Researcher: The target is methyltransferase-like protein 27 from Diadema antillarum: MAANFNVQLRKLGFTNIVGVDISDKSLEMAKLTGLYDSLHNCDVMKDKLPFDDDSFDALLCVGGFMPSHVNQAVFPEFRRVVKPGGIILIAMREKYIHTAPEYRRGQLDSAIVRFVEDDYFDYLYRLRYPGFIQDFAGIIFALRVK

The starting minibinder is: STLSLEGLLIIYILKQFNPNLNIVIVVMEEEEQKKLEKDQEEIEKSPEGRKKMKKIKEAIEKGDPEALFKILESN

All structures and binding changes here are predicted, not measured.

What is the expected outcome of mutating binder leucine 21 to glycine, glutamate 32 to phenylalanine, aspartate 39 to glutamate and phenylalanine 69 to glutamine?

Modeller: Their original target partners include, respectively, Thr15, Arg93 (faintly), Phe132 and Tyr125. Binding probably improves, making this variant the baseline for further mutations. Phe32 packs against target Val62 and Phe136, and Gly21 adds backbone hydrogen bonds; either could help.

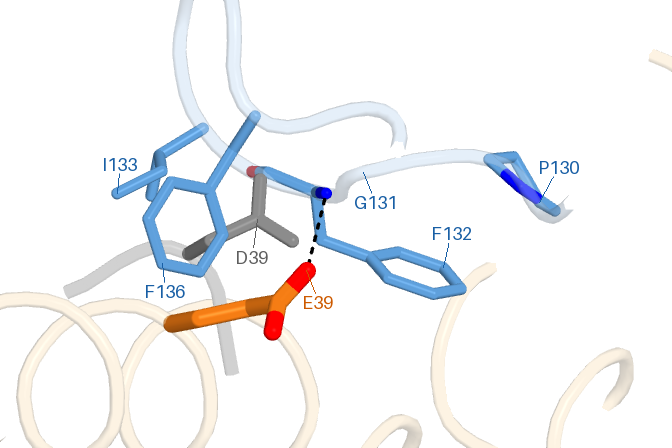
Aspartate 39 to glutamate near target Phe132 and Ile133, with the old side chain gray, the new orange and target residues blue. Only one of the repeated predictions is pictured each time, with dashes for its possible hydrogen bonds; a bond that most other predictions lack is treated as absent in the text.

Researcher: Do leucine 5 to isoleucine, leucine 9 to serine, isoleucine 11 to methionine and leucine 72 to phenylalanine favour binding?

Modeller: All three leucines touch target Tyr129, while Ile11 meets target Phe5. The variant is predicted to disfavour binding. Met11 keeps its partners, but small, polar Ser9 in the first helix hardly reaches the target, probably costing hydrophobic packing.

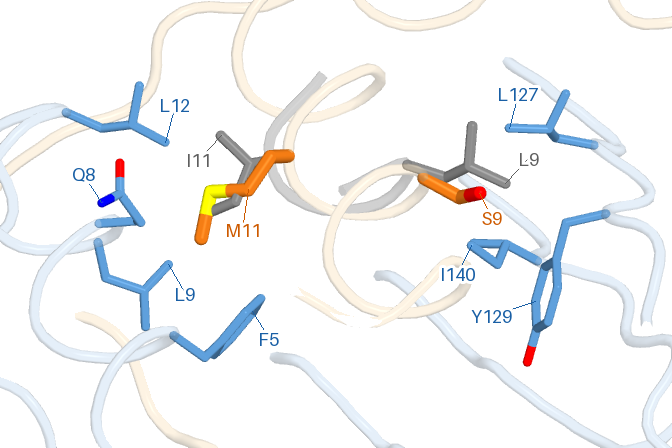
Isoleucine 11 to methionine and leucine 9 to serine, near target Phe5 and Tyr129.

Researcher: How's binding affected by leucine 3 to alanine, phenylalanine 17 to tyrosine, phenylalanine 32 to tyrosine and leucine 72 to methionine?

Modeller: These touch target Phe5, Tyr125, Phe136 and Leu127, respectively. The predicted effect is negative. All four contacts disappear, apparently outweighing a hydrogen bond from Tyr32 to target Arg93.

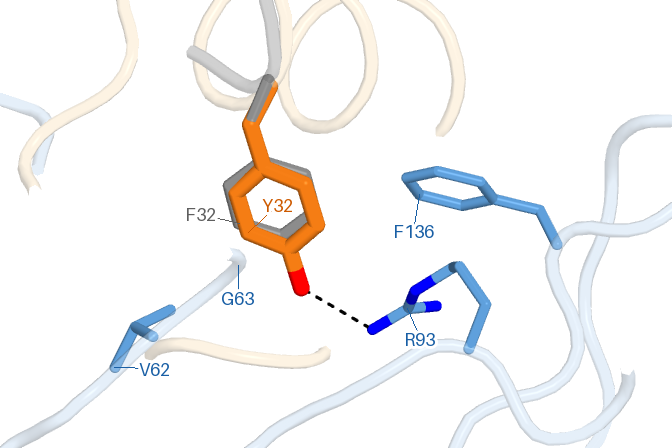
Phenylalanine 32 to tyrosine, near target Arg93 and Phe136.

Researcher: Say what threonine 2 to aspartate, leucine 5 to tyrosine, glutamate 29 to isoleucine and glycine 49 to glutamine do to the interaction.

Modeller: Leu5 meets target Tyr129, and Glu29's backbone bonds to target Asp21; the others hardly engage. The modelled interaction loosens sharply. Tyr5 loses that packing and binder Glu6 loses its salt bridge, perhaps because the bulky ring unsettles the first helix.

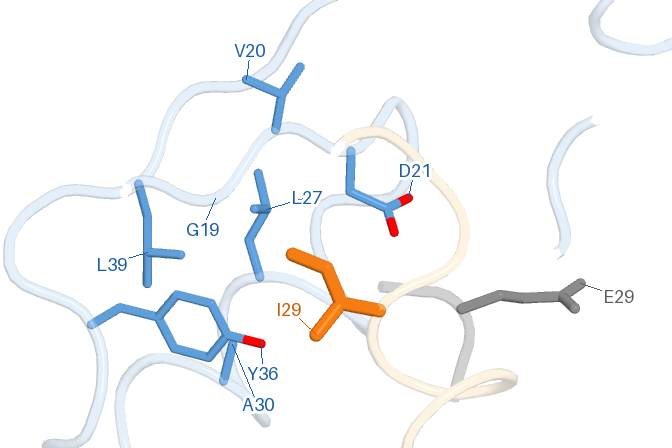
Glutamate 29 to isoleucine near target Asp21, with the old binder overlaid on the new pose.

Researcher: What are glycine 7 to leucine, isoleucine 13 to phenylalanine, valine 26 to isoleucine and valine 27 to leucine likely to do?

Modeller: Gly7 grazes target Phe5, Ile13 contacts target Leu89, and both valines pair with the target's backbone. They likely enhance binding, giving a new baseline. Leu7 covers target Met1 and Phe5, Phe13 adds target Leu127 and Ala142, and Leu27 reaches target Tyr36. Together, the larger hydrophobic side chains seem to fill spare room.

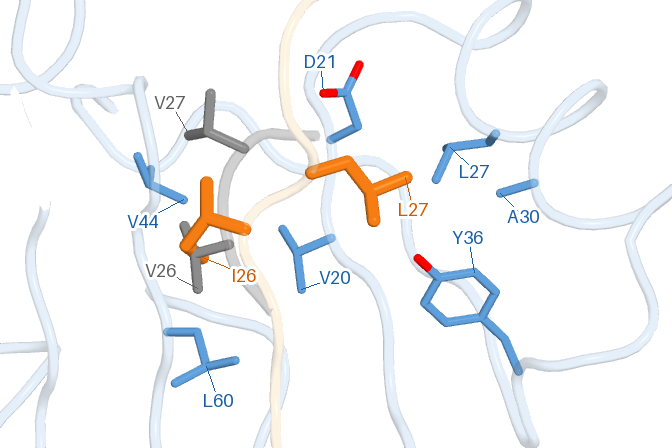
Valine 26 to isoleucine and valine 27 to leucine, near target Val20 and Tyr36.

Researcher: What is expected from leucine 3 to glutamine, isoleucine 10 to alanine, asparagine 22 to arginine and isoleucine 26 to tyrosine?

Modeller: Leu3 touches target Asn4, Ile10 sits among target Phe5, Leu60, Val62, Leu89 and Ile140, and the others belong to the binder's paired strand. Binding probably diminishes. The pairing survives, but Ala10 retains only target Phe5, suggesting an underfilled pocket.

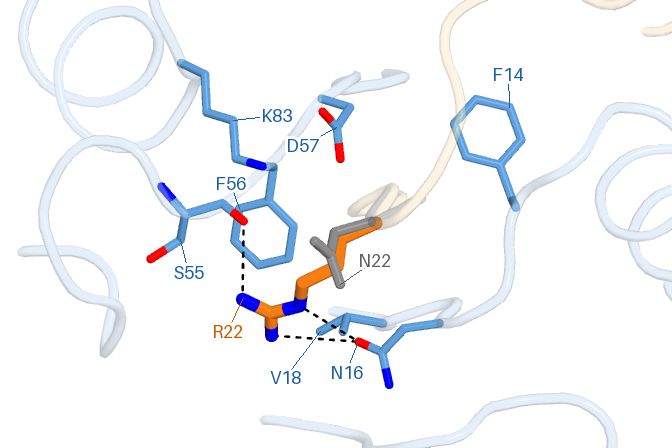
Asparagine 22 to arginine, near target Asn16 and Phe56.

Researcher: Comment on whether isoleucine 26 to valine, glutamate 29 to threonine, isoleucine 43 to valine and lysine 52 to valine favour binding.

Modeller: Ile26 contacts target Val20 and Cys61, Glu29 bonds to target His69, and the others touch target Phe132. The prediction is unfavourable. Both Phe132 contacts persist, so the lost hydrogen bond or Val26's altered packing may be responsible.

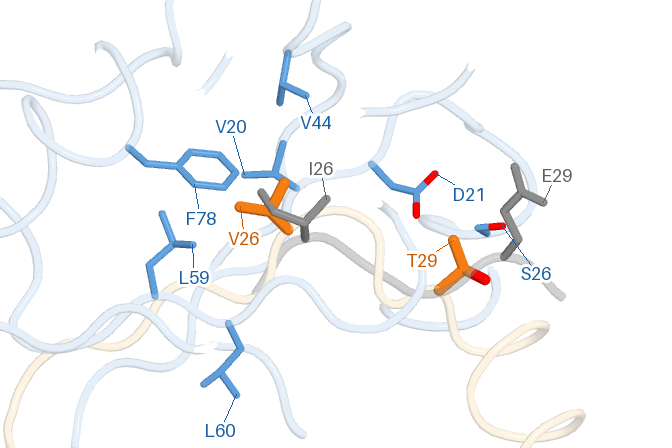
Isoleucine 26 to valine and glutamate 29 to threonine, near target Val44 and Asp21.

Researcher: How's binding affected by leucine 9 to glycine, phenylalanine 13 to tryptophan, lysine 35 to arginine and glutamine 69 to asparagine?

Modeller: The first two share target Leu127 and Ile140; the others meet target Phe136 and Tyr125. Predicted binding suffers greatly. Gly9 and Trp13 both lose their packing, plausibly because glycine offers no side chain and tryptophan is too large.

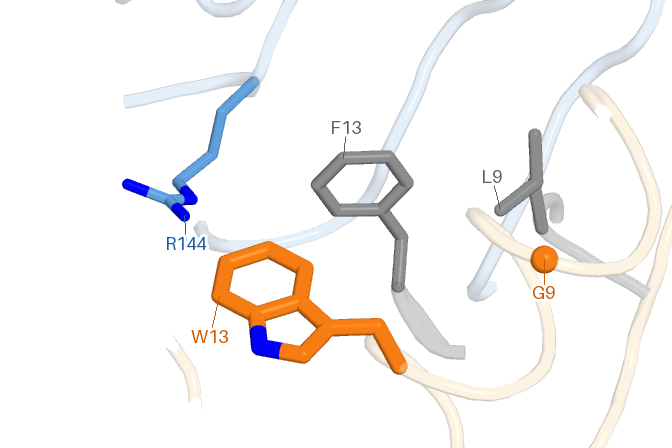
Phenylalanine 13 to tryptophan and leucine 9 to glycine, with target Arg144 and the old binder overlaid.

Researcher: Say what asparagine 20 to aspartate, leucine 27 to isoleucine, glutamate 29 to phenylalanine and leucine 72 to methionine do.

Modeller: Their respective target partners include Gly13, Tyr36, His69 and Leu127. The computed interaction loosens considerably. Only the Gly13 contact survives among these, and Ile27 turns toward target Gly64 and Val70. The loop after the strand may fit less well.

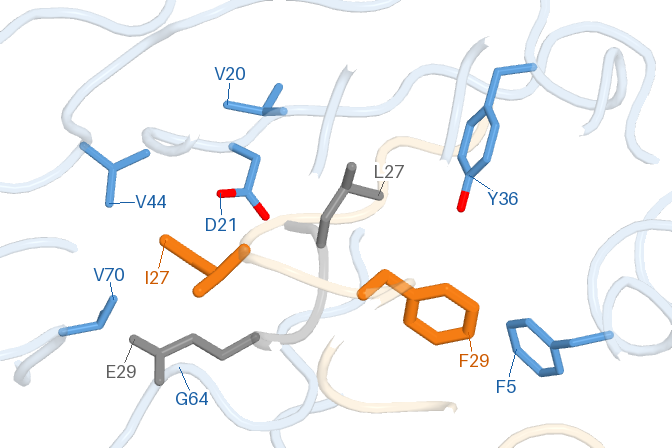
Leucine 27 to isoleucine and glutamate 29 to phenylalanine, near target Asp21 and Tyr36.

Researcher: What are threonine 2 to proline, asparagine 20 to proline, glutamate 29 to proline and phenylalanine 32 to glutamate likely to do?

Modeller: These meet target Asn4 (faintly), Gly13, His69 and Arg93. Likely nothing changes in binding, so the baseline stays. Glu32 forms a salt bridge with target Arg93 and Pro29 rests against target Met66, possibly offsetting the lost aromatic packing.

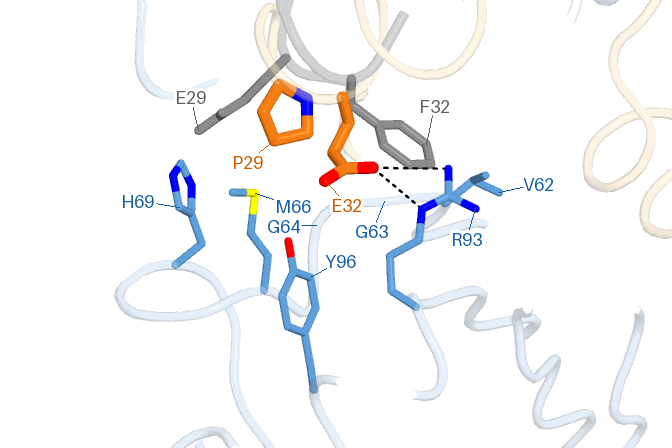
Phenylalanine 32 to glutamate and glutamate 29 to proline, near target Arg93 and Met66.

Researcher: What is expected from serine 4 to alanine, glutamate 6 to alanine, isoleucine 10 to leucine and phenylalanine 17 to arginine?

Modeller: Ser4 has no stable partner, Glu6 pairs with target Arg93, Ile10 fills its pocket, and Phe17 covers target Ile87 and Leu124. Binding probably drops steeply. The binder shifts, Arg17 disengages and Leu10 loses most pocket contacts, suggesting a poorly seated first helix.

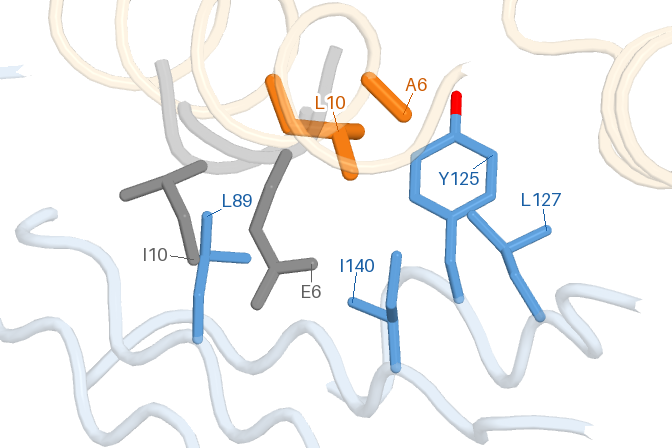
Isoleucine 10 to leucine and glutamate 6 to alanine, near target Leu89 and Ile140, with the old binder overlaid.

Researcher: Do serine 1 to asparagine, leucine 9 to methionine, isoleucine 10 to methionine and glutamate 29 to arginine favour binding?

Modeller: They start against target Asn4, Tyr129, Leu60 and His69, respectively. The variant is predicted to disfavour binding strongly. Arg29 gains a salt bridge to target Asp21, but both methionines lose partners, so branched side chains may fit better there.

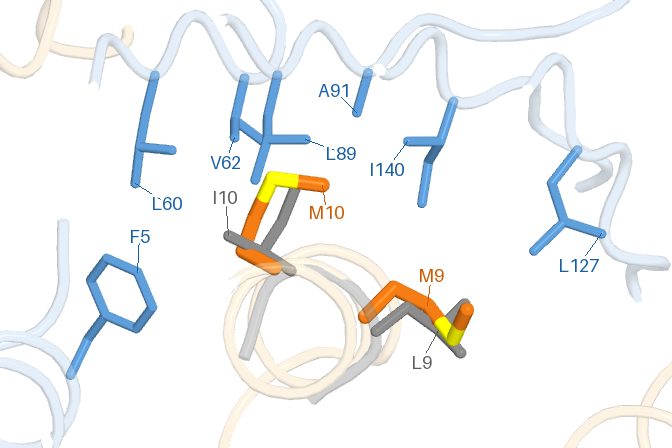
Isoleucine 10 to methionine and leucine 9 to methionine, near target Leu60 and Ile140.

Researcher: How's binding affected by lysine 15 to tyrosine, phenylalanine 17 to isoleucine, glutamate 39 to leucine and lysine 52 to phenylalanine?

Modeller: Lys15 touches target Leu12, Phe17 target Leu124, and the others target Phe132. The predicted effect is very negative. Leucine cannot keep Glu39's hydrogen bond to the target backbone, while binder Ile17 and Ile10 lose packing; each may contribute.

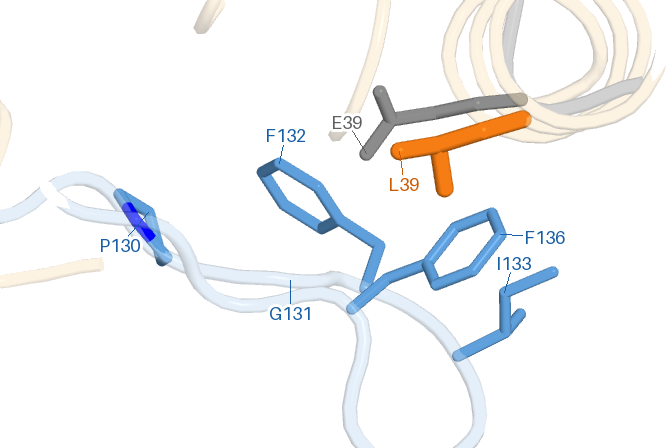
Glutamate 39 to leucine, near target Phe132 and Phe136.

Researcher: Say what glutamate 6 to methionine, isoleucine 23 to valine, phenylalanine 32 to glutamate and glutamate 73 to aspartate do.

Modeller: Glu6 and Phe32 both meet target Val62 and Arg93, Ile23 touches target Leu9 and Phe14, and Glu73 has no stable partner. The modelled interaction tightens, and this becomes the baseline. Met6 packs against target Val62, Ala91 and Met92, while Glu32 takes over the salt bridge to Arg93. That division of labour may explain the gain, although Val23 loses target Leu9.

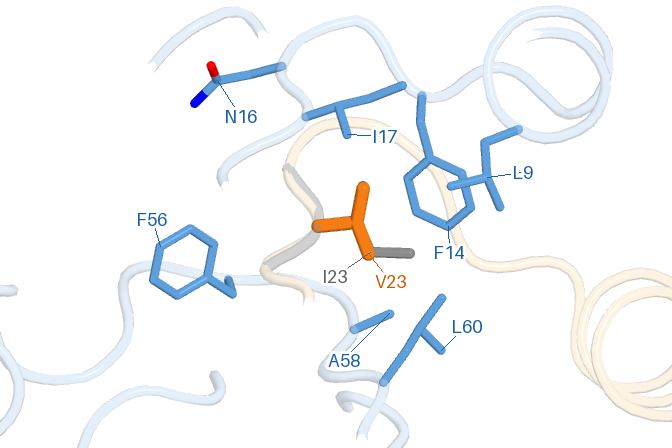
Isoleucine 23 to valine, near target Leu9 and Phe14.

Researcher: What are phenylalanine 13 to tyrosine, valine 24 to arginine, isoleucine 25 to threonine and leucine 72 to lysine likely to do?

Modeller: All have hydrophobic target partners, including Leu89, Phe51, Leu60 and Leu127, respectively. They likely diminish binding severely. The binder moves and its strand slips to different backbone partners, perhaps because charged Arg24 cannot occupy valine's nonpolar site.

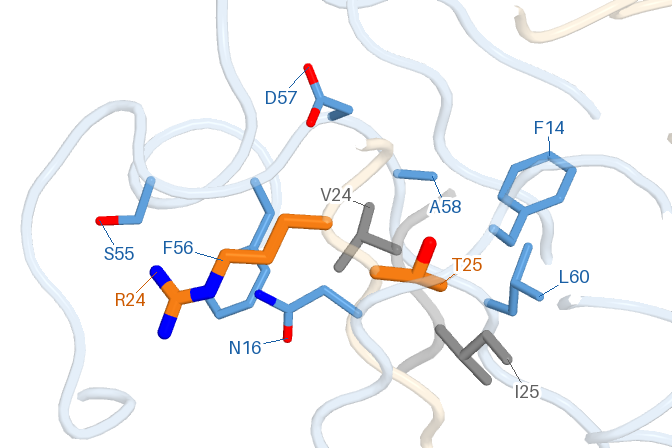
Valine 24 to arginine and isoleucine 25 to threonine, near target Asn16 and Ala58, with the old binder overlaid.

Researcher: What is expected from serine 1 to asparagine, isoleucine 26 to valine, leucine 27 to valine and glutamine 69 to glutamate?

Modeller: These meet target Asn4, Val44, Tyr36 and, faintly, Tyr125. Binding probably diminishes. Glu69 gains a hydrogen bond, but Asn1 loses one and Val26 no longer reaches target Val44. The valines may fill their sites less completely.

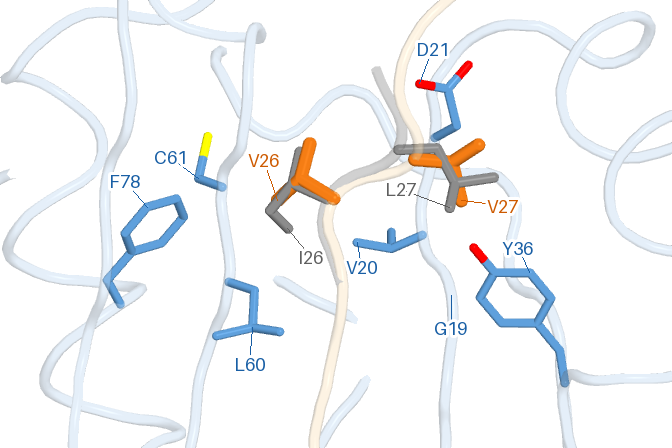
Leucine 27 to valine and isoleucine 26 to valine, near target Tyr36 and Cys61.

Researcher: Do isoleucine 10 to valine, asparagine 20 to lysine, valine 23 to isoleucine and lysine 35 to glutamine favour binding?

Modeller: The first three touch target Leu89, Gly13 and Phe14; Lys35 lies near the target's likewise positive Arg93 and Lys95. Predicted binding is neither favoured nor disfavoured, so the baseline stands. Val10 loses packing, possibly balanced by Ile23 regaining target Leu9 and Gln35 relieving repulsion.

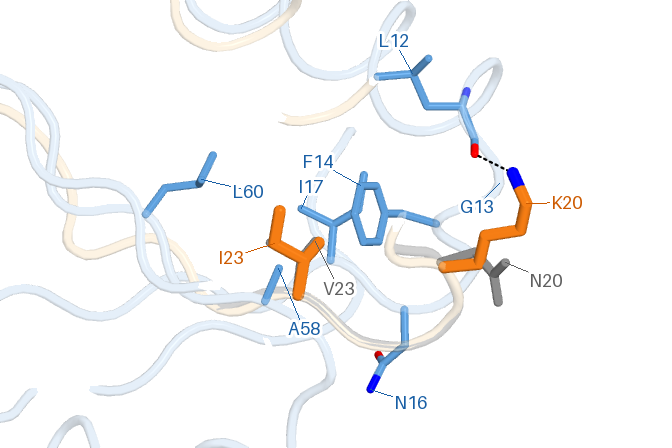
Valine 23 to isoleucine and asparagine 20 to lysine, near target Leu12 and Phe14.

Researcher: How's binding affected by leucine 5 to asparagine, glutamate 29 to aspartate, glutamate 42 to aspartate and lysine 52 to methionine?

Modeller: Their target partners include Tyr129, His69 (faintly), Ile133 and Phe132, respectively. The computed effect is negative. Asn5 and Asp42 scarcely reach the target and Met52 moves to target Pro130, probably leaving that hydrophobic loop less covered.

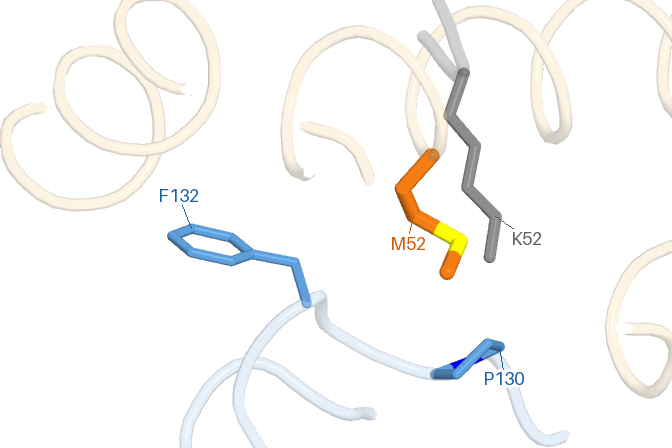
Lysine 52 to methionine, near target Pro130 and Phe132.

Researcher: Say what glutamate 32 to aspartate, glutamate 39 to arginine, lysine 52 to arginine and leucine 72 to glutamate do.

Modeller: Both glutamates, on the second helix, form salt bridges with target Arg93; the others touch target Phe132 and Tyr129. The predicted interaction loosens greatly. All these contacts vanish. Asp32 may be too short, Arg39 repelled, and Glu72 too polar for its patch.

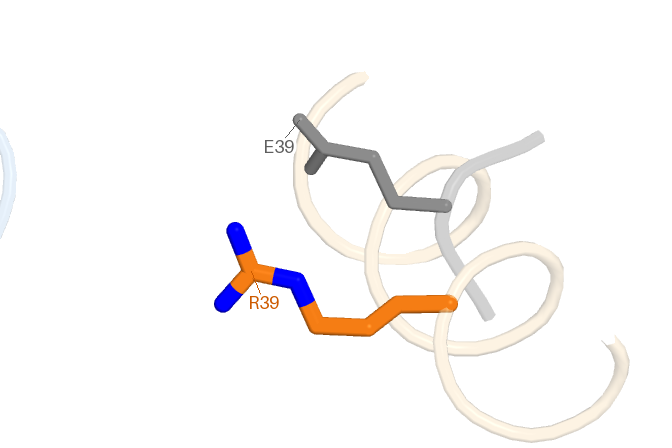
Glutamate 39 to arginine, with the old binder overlaid and no target residue close enough to draw.

Researcher: Which design comes out best?

Modeller: The baseline that introduced Met6, carrying all three favourable sets of mutations, is predicted to bind far better than the start: STLSLMLLLIIYFLKQFNPNGNVVIILMEEEEQKKLEKEQEEIEKSPEGRKKMKKIKEAIEKGDPEALQKILDSN

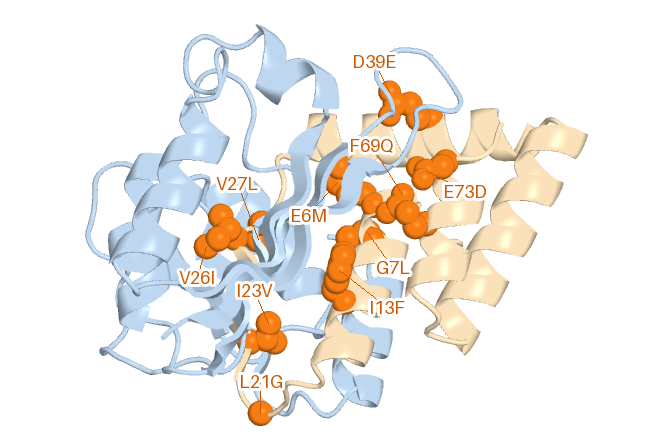
The final complex, with the target pale blue, the binder pale orange and mutated side chains as orange spheres.

Researcher: What does this target want from a binder?

Modeller: Mutations came in groups, so individual preferences are inferred. The predictions favour a hydrophobic binder segment at positions 23 to 27, backbone-paired with the target strands containing Val18 and Leu60, and ending in isoleucine and leucine. They also favour a snug, nonpolar first helix: Met6, Leu7, Leu9, a beta-branched residue at 10, and phenylalanines at 13 and 17. Around that core, binder Glu32 and Glu39 pair with target Arg93, while binder Leu5 and Leu72 cover target Tyr129.

The predictions argue against charges at binder positions 17, 24 and 72, tiny side chains at 9 and 10, rings larger than phenylalanine at 13, and leucine or arginine at 39.